# Minibinder design against an Acidobacteriota Rieske domain-containing protein

The target is a Rieske domain-containing protein from an Acidobacteriota bacterium.

Target sequence: MAGNYQELQAKMTWFKAATLDQLKERKKALVCIQGLDILIVYDSGTVHALENICSHEDASLFEGCIEGDDILCPLHSWRFNYKTGSCLTGDDFDLPVYKTKIVNNTIWVDVEE

Starting binder sequence: QRYRRISEYDIGPGVRRSFRVYVREDVSEKETNRIRKEAKLIRRSARRAAAKKYPGMEDSEPYQREVFRLMREALLELARRNPQVRVEIQ

Predicted complex (target, then binder):
């Protein structure tokens, strides 16, 4: 039915996640959006969002360290590229990433799968 | 039979229930990882569905009860389909 395009596009998948000022200062933020634990990382004017729960043993990546383009899990130092979600430590452990946008001082995350 | 715990998830303070998932120790690492991934997907799916029913209430008791209900159903089914898997509910 022709009306389904409008209904699908009206579904809200973008959510307010953090302010830009907060993220610039702290480099990372953790938010829960639609049951998802999302890590948000600031890098030189860009913002990246990915799954916060380490795919290895469920540690919170928010508690880990940023080294370049990578976030290191605090439990076993598993390494993930926070821009792509790629796991550098093990095969088949990549994390989902989410689209972001900045509107004024607000960071939005798209949780559409 | 000896079992290895591969997952533990506490629902939250409003619902003091938890799930533990175990795999029999004679099962291969590949099969263990398959079960680990399924348990993680069950948790994610339950939390997503509960969030649709209780939007913005992820720290509330009604949300936590819904996560528990959905996870219990799906994890018991996982154990039914996989004889090498045990699920404990506390």
């Amino acid at each position: 039915m022709a009306g389904n395009y409008q209904e699908l596009q009206a579904k809200m998948t973008w959510f307010k996640a953090a302010t830009l000022d907060q993220l610039k200062e702290r480099k990372k933020a953790l938010v829960c959006i639609q049951g998802l634990d999302i890590l948000i990382v600031y890098d030189s004017g860009t913002v990246h969002a990915l799954e916060n729960i380490c795919s290895h043993e469920d540690a919170s990546l928010f508690e880990g360290c940023i080294e370049g383009d990578d976030i290191l899990c605090p439990l076993h130092s598993w390494r993930f590229n926070y821009k792509t979600g790629s796991c550098l430590t093990g095969d088949d452990f990549d994390l989902p990433v989410y689209k972001t946008k900045i509107v004024n001082n607000t960071i939005w995350v798209d949780v559409e799968e | 039979q000896r079992y290895r715990r591969i997952s533990e998830y506490d629902i939250g303070p409003g619902v003091r229930r938890s799930f533990r998932v175990y795999v029999r120790e004679d099962v291969s690492e590949k099969e263990t990882n398959r079960i680990r991934k399924e348990a993680k997907l069950i948790r994610r799916s339950a939390r997503r569905a509960a969030a649709k029913k209780y939007p913005g209430m992820e720290d509330s008791e009604p949300y936590q009860r819904e996560v528990f209900r959905l996870m219990r159903e799906a994890l018991l089914e996982l154990a039914r389909r996989n004889p090498q898997v045990r699920v404990e509910i506390q």

All structures and outcomes here are a model's predictions, plausible but untested by experiment.

## The first helix and the loop that follows

The first variant combines Arg36Asn and Arg47Gln in the binder's first helix. Arg36 only grazes the target's His56, while Arg47 forms a salt bridge with the target's Asp37 and lies against its Gly35, hydrogen-bonding to the backbone. The variant scores below the starting design, which remains the running best. The model cannot place it reliably, but losing the charge opposite the target's Asp37 is a plausible cost.

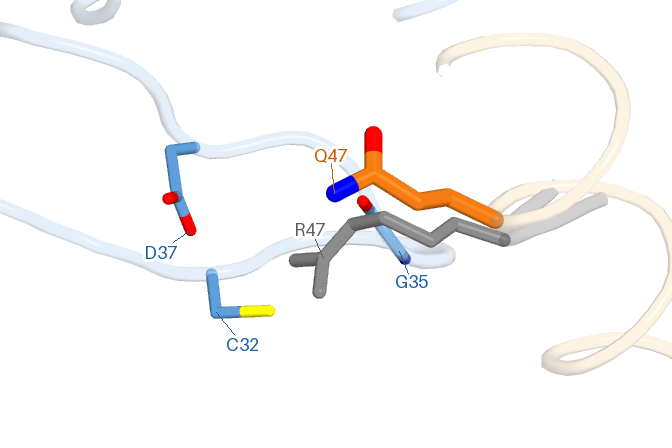
Arg47Gln beside the target's Cys32, Gly35 and Asp37, with the old side chain gray, the new one orange and target residues blue. Each close-up shows one of several predicted models, with close polar atoms joined by dashes; the text counts only contacts that most of the models share.

Arg47Asn is paired with Glu58Lys, which replaces a binder loop residue that touches the target's Cys32 and hydrogen-bonds to the backbone of its Gln34 and Gly35. This scores below the running best. Lys58 still touches the target's Cys32 and takes over the salt bridge to its Asp37, and Asn47 still meets its Gly35. Both positions lose their backbone hydrogen bonds, which the relocated salt bridge apparently cannot make up for.

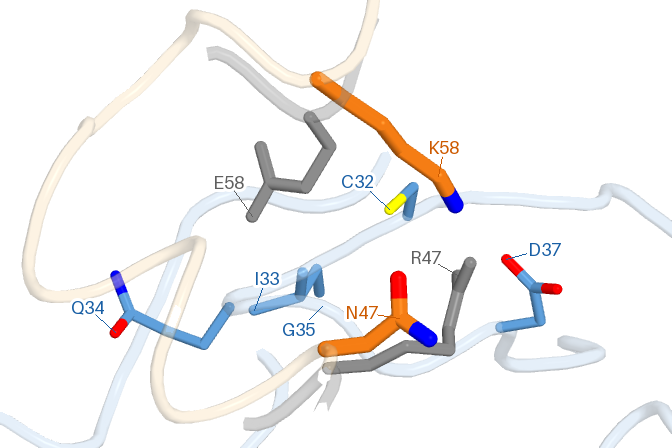
Glu58Lys and Arg47Asn with the target's Cys32 to Gly35 and Asp37.

Arg36Tyr changes the binder residue that grazes the target's His56, and Ser45Ala changes one in the same helix with no lasting target contact. The variant scores far above the running best and replaces it, so both mutations carry forward. Tyr36 lies along the target's loop from Ser55 to Asp58 and hydrogen-bonds to the backbone of its Cys54 and Glu57. The binder's Glu8 also gains a backbone hydrogen bond with the target's Asp58, and its Lys37 reaches the target's Phe93. Tyrosine's broad ring and polar tip probably suit this loop, although Ala45 may help by stabilizing the helix.

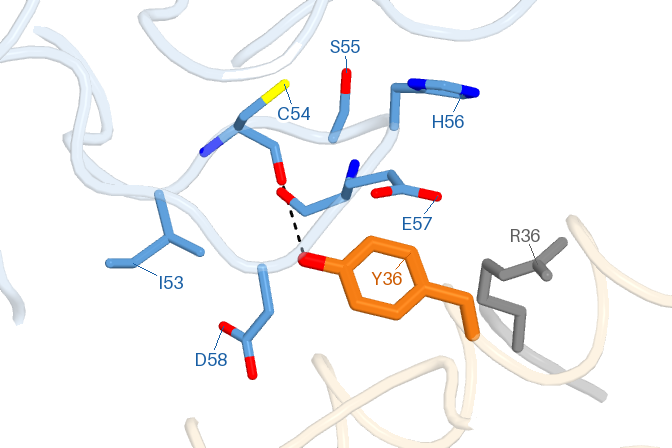
Arg36Tyr and the target's loop from Ile53 to Asp58.

## Contacts flanking the helix's center

Lys37Pro and Arg48Val both alter the binder's first helix. Lys37 touches the target's Phe93 and hydrogen-bonds to its Asp92 backbone. Arg48 rests against the target's Gln34 and Leu36, bonds to its Gln34 backbone and pairs with its Glu113. The result is far below the running best. Pro37 makes no stable contact, and Val48 keeps only the target's Leu36. Besides the lost polar bonds, a proline within the helix is likely to distort it.

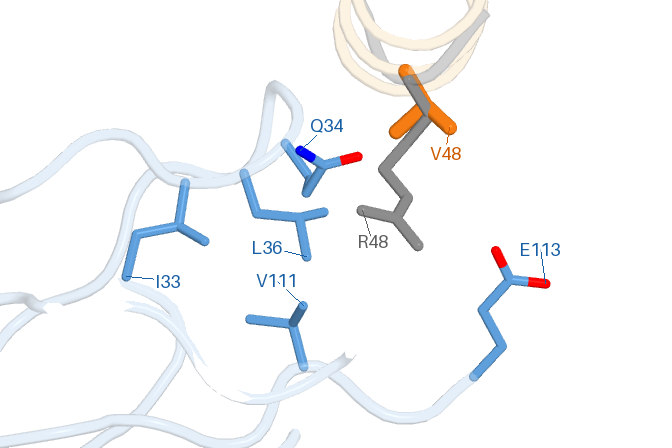
Arg48Val near the target's Gln34, Leu36, Val111 and Glu113.

Glu8Lys changes the binder strand residue that makes a backbone hydrogen bond with the target's Asp58, and Asn33Ile changes a helix residue touching the target's Phe93. Together they score far below the running best. Ile33 keeps its contact, but Lys8 loses hold of the target, and the binder's Tyr36 loses its backbone hydrogen bonds. The mutations may shift how the binder sits on that loop.

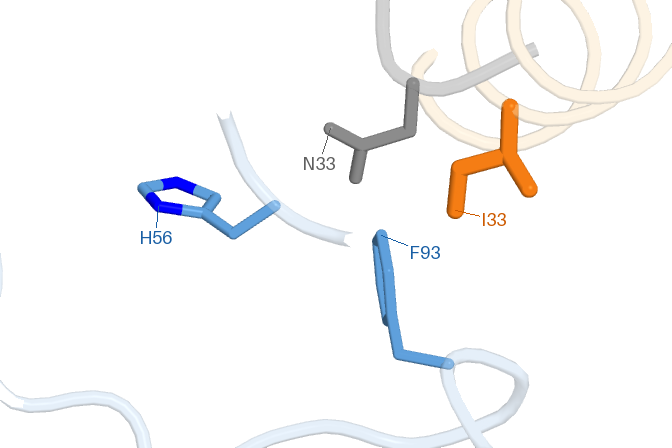
Asn33Ile beside the target's His56 and Phe93.

In the binder, Ala51Ile enlarges a helix residue lying against the target's Gln34, and Glu58Met replaces the loop residue touching the target's Cys32. The pair scores far below the running best, and its position on the target is uncertain. Isoleucine may crowd a spot where alanine fits, or methionine may be too greasy for a place near exposed backbone.

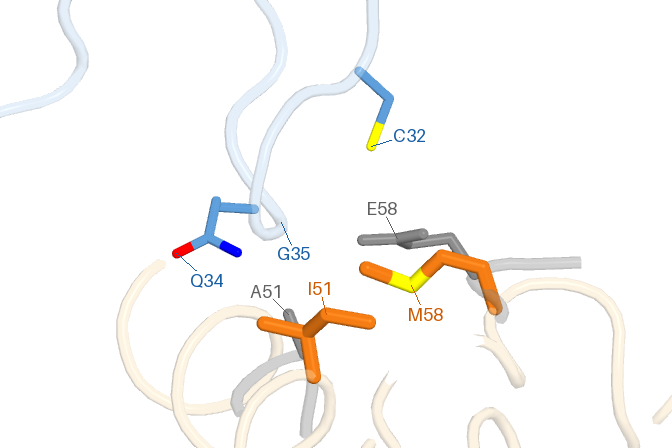
Glu58Met and Ala51Ile, overlaid on the earlier pose, with the target's Cys32, Gln34 and Gly35.

## Around the target's Ile53 to Asp58 loop and Phe93

Ser7Lys comes with Lys40Gln. The binder's strand residue Ser7 hydrogen-bonds to the target's Asp58, while its helix residue Lys40 lies against the target's Glu51 and Ile53, bonding to the latter's backbone. This variant scores far below the running best. Lys7 forms a salt bridge with the target's Asp58, and Gln40 shifts to the target's Cys54, Ser55 and Asp58. The binder's Glu8 loses its bond, and its Tyr36 trades the target's Cys54 backbone for that of His56. The new polar contacts seem to come at the expense of a better fit.

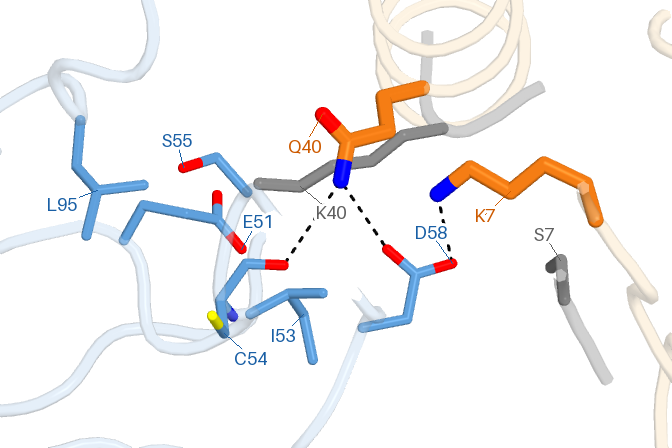
Lys40Gln and Ser7Lys among the target's Glu51, Ile53, Cys54, Ser55 and Asp58.

Glu8Arg and Tyr36Thr change the binder residue bonded to the target's Asp58 and the ring lying along the same loop. The score falls below the running best. Arg8 only skims the target's Asp58, and Thr36 only brushes its Ser55 and Phe93. The binder's Lys40 pairs with the target's Asp58 but leaves its Ile53. Threonine is probably too short to cover the loop as tyrosine does.

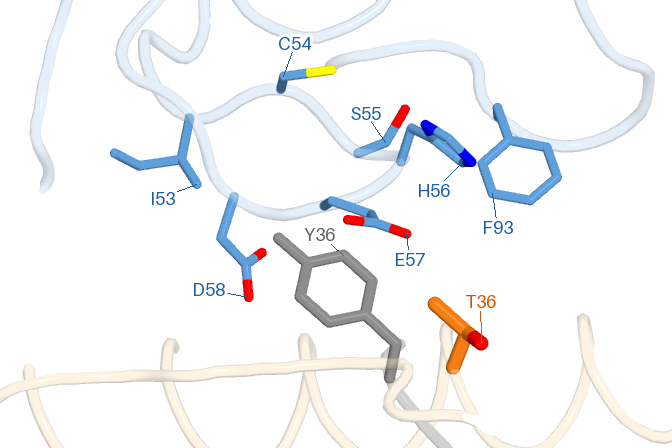
Tyr36Thr with the target's Ile53 to Asp58 loop and Phe93.

Lys37Glu reverses the binder's charge beside the target's Asp92 and Phe93, while Tyr63Ala trims a residue of the binder's second helix that just reaches the target's Gly35. The variant scores far below the running best, with no dependable placement. Glu37 may be repelled by the target's Asp92, and removing the tyrosine ring could loosen the binder's own fold.

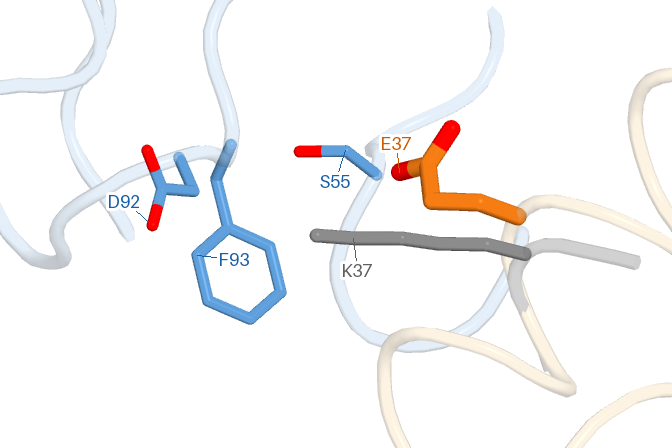
Lys37Glu near the target's Ser55, Asp92 and Phe93.

## The helix opposite the target's Gln34 to Asp37

Arg47Leu and Arg48Ile replace the binder arginines that pair with the target's Asp37 and Glu113 and bond to the backbone of its Gly35 and Gln34. This scores far below the running best, and the model settles on no clear binding arrangement. Hydrocarbon side chains can supply neither salt bridges nor hydrogen bonds, which likely explains the drop.

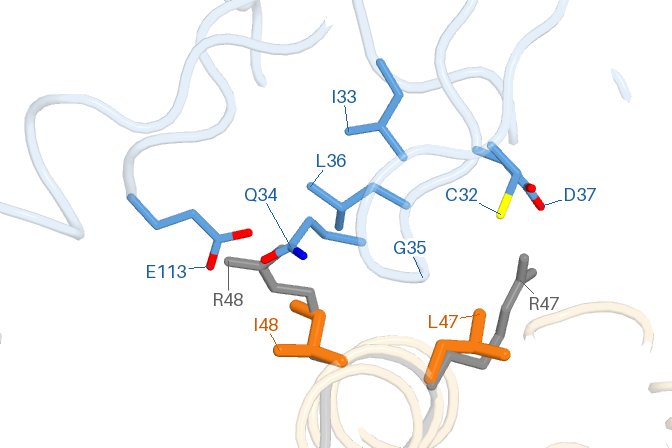
Arg48Ile and Arg47Leu, overlaid on the earlier pose, with the target's Cys32 to Asp37 and Glu113.

Asn33Asp and Arg47Glu put acids into the binder where it touches the target's Phe93 and pairs with the target's Asp37. They score far below the running best. No trustworthy complex emerges, but added negative charge is expected to weaken binding to this acidic surface.

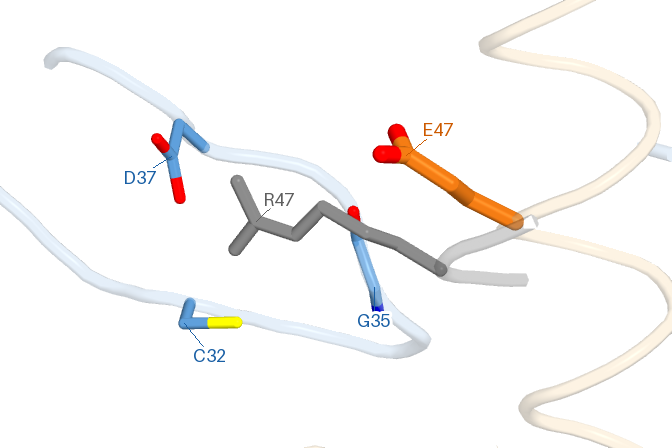
Arg47Glu with the target's Cys32, Gly35 and Asp37.

Glu8Arg returns, at the binder's contact with the target's Asp58, alongside Arg48Glu, at its salt bridge with the target's Glu113. The variant lands far below the running best and cannot be positioned with confidence. The swaps leave net charge unchanged, which suggests that the location of each charge matters: Glu48 would face another acid.

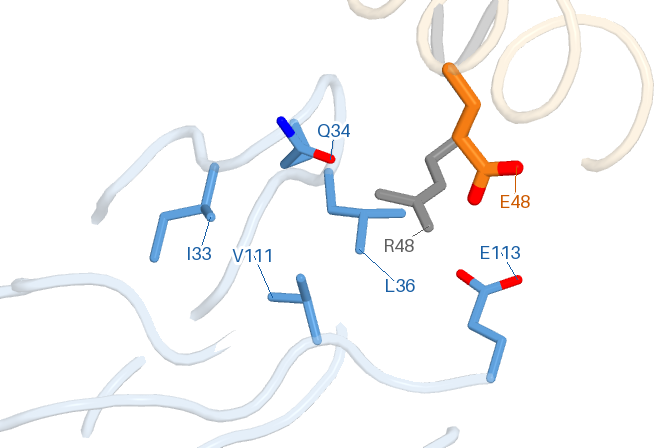
Arg48Glu, overlaid on the earlier pose, near the target's Gln34, Leu36, Val111 and Glu113.

Tyr36Leu replaces the binder's ring along the target's Ser55 to Asp58, and Arg48Tyr replaces its arginine beside the target's Gln34, Leu36 and Glu113. The score is far below the running best, and the docking is unresolved. Leucine lacks a hydroxyl for backbone bonding and tyrosine lacks arginine's charge, so either could be responsible.

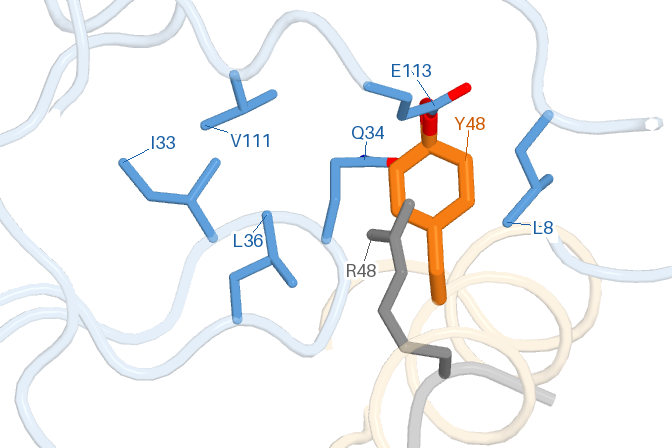
Arg48Tyr near the target's Leu8, Gln34, Leu36, Val111 and Glu113.

## The middle of the helix and its neighbors

Lys40Ile is combined with Arg44Asp. The binder's Lys40 meets the target's Glu51 and Ile53. Its Arg44 touches the target's Leu36, hydrogen-bonds to Tyr98 there and forms salt bridges with the target's Glu51 and Glu113. The variant scores far below the running best, and its pose is unreliable. An aspartate between those glutamates is probably repelled, while isoleucine cannot donate a side-chain hydrogen bond to the target's Ile53 backbone.

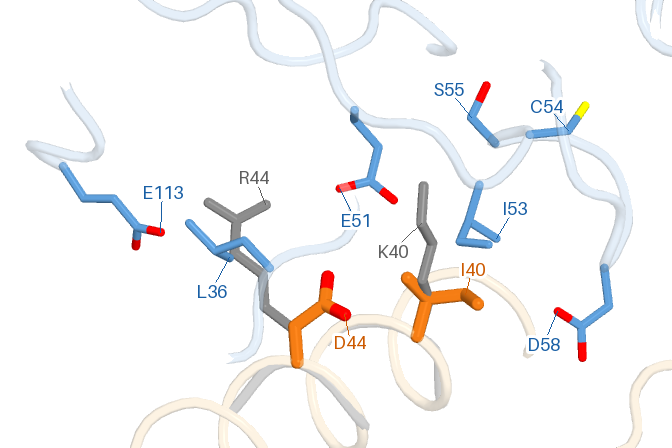
Lys40Ile and Arg44Asp, overlaid on the earlier pose, near the target's Leu36, Glu51, Ile53 and Glu113.

Lys37His and Arg48Met alter the binder's contacts with the target's Asp92 and Phe93, and with its Gln34, Leu36 and Glu113. They score far below the running best. His37 preserves the lysine's contacts, whereas Met48 retains only the target's Leu36. The binder's Glu8 also loses its bond, and its Tyr36 pulls away from the target's Glu57. As with valine, the missing polar bonds at binder position 48 look the likelier cause.

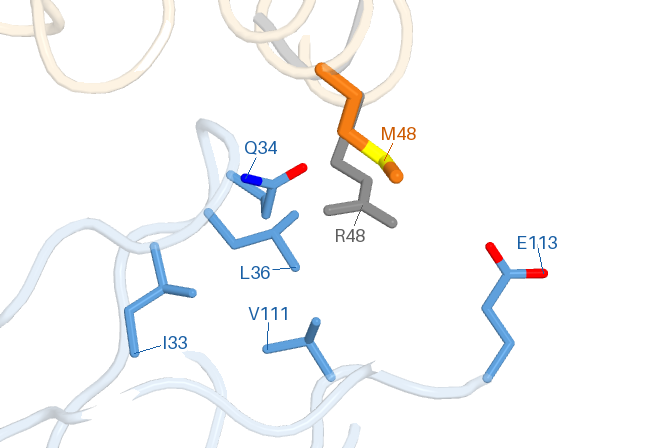
Arg48Met near the target's Gln34, Leu36, Val111 and Glu113.

Ser7Thr modifies a binder residue hydrogen-bonded to the target's Asp58, and Tyr36Arg restores the original residue over that loop. This scores below the running best. Thr7 keeps the bond, but Arg36 reaches only the target's His56 backbone and Glu57. The binder's Glu8 loses its bond, and its Arg43 switches its salt bridge from the target's Asp58 to Asp37. Since Ala45 is still present and Ser7Thr is mild, the result points to the tyrosine as the main source of the earlier gain.

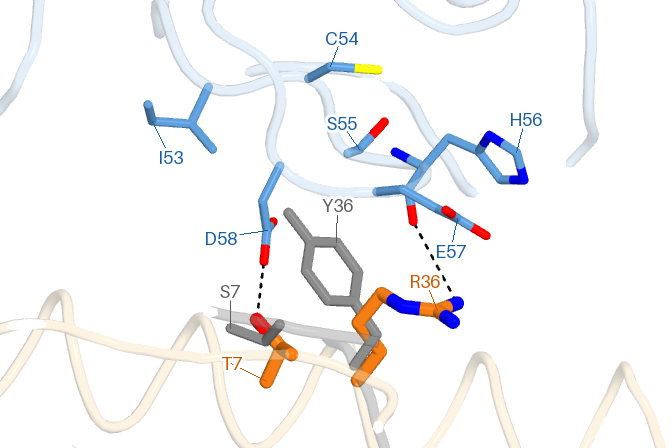
Tyr36Arg and Ser7Thr along the target's Ile53 to Asp58 loop.

Lys40Trp replaces the binder lysine against the target's Glu51 and Ile53, and Gly56Asn changes a binder loop residue with no persistent target contact. The variant scores far above the running best, and both mutations are kept. Trp40 retains the lysine's contacts, including the backbone hydrogen bond, and extends to the target's Ser55, Leu95 and Pro96. Asn56 hydrogen-bonds to the target's Gln34. The binder's Asn33 gains a bond to the target's His56, while its Ser7 and Tyr36 lose theirs to the target's Asp58 and Glu57. Tryptophan plausibly covers a nonpolar patch while still donating a hydrogen bond, though its share cannot be separated from that of Asn56.

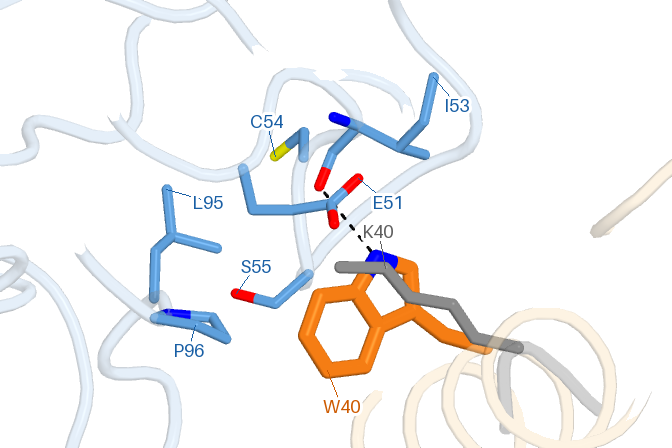
Lys40Trp among the target's Glu51, Ile53, Cys54, Ser55, Leu95 and Pro96.

## What the predictions favor

The best design overall carries Arg36Tyr, Lys40Trp, Ser45Ala and Gly56Asn. It scores far above the starting design and has a confidently predicted interface.

Final binder sequence: QRYRRISEYDIGPGVRRSFRVYVREDVSEKETNRIYKEAWLIRRAARRAAAKKYPNMEDSEPYQREVFRLMREALLELARRNPQVRVEIQ

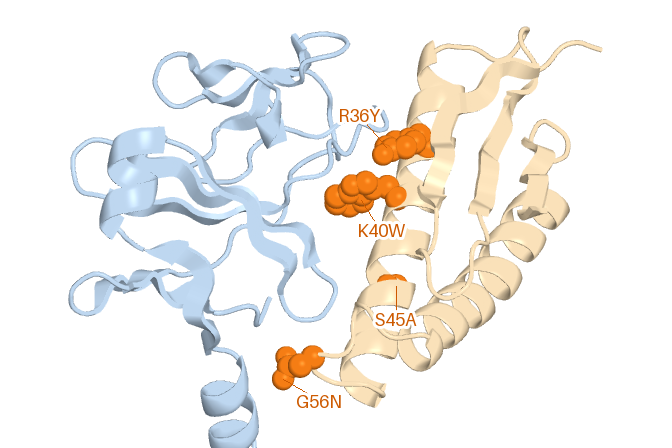
The final complex, with the target pale blue, the binder pale orange and side chains that differ from the start as orange spheres.

The predictions favor a binder helix carrying large aromatics that can also donate hydrogen bonds: tyrosine at 36, along the target's Cys54 to Asp58, and tryptophan at 40, over its Ile53, Leu95 and Pro96. They also favor a row of binder arginines. Arg43 pairs with the target's Asp58, Arg44 with its Glu51 and Glu113, and Arg47 with its Asp37, while Arg47 and Arg48 bond to exposed target backbone.

Around this core, the binder's Glu8, Asn33 and Lys37 bond to the target's Asp58, His56 and Asp92. Its small Ala51 and polar Asn56 and Glu58 gather around the target's Gln34.

The predictions disfavor acids or proline on the helix's contact face, smaller side chains at binder position 36, and uncharged replacements for Arg47 or Arg48. Adding positive charge at binder positions 7, 8 or 58 brings no gain, despite the acidic target. Because every variant carries paired mutations, these single-position preferences remain inferences.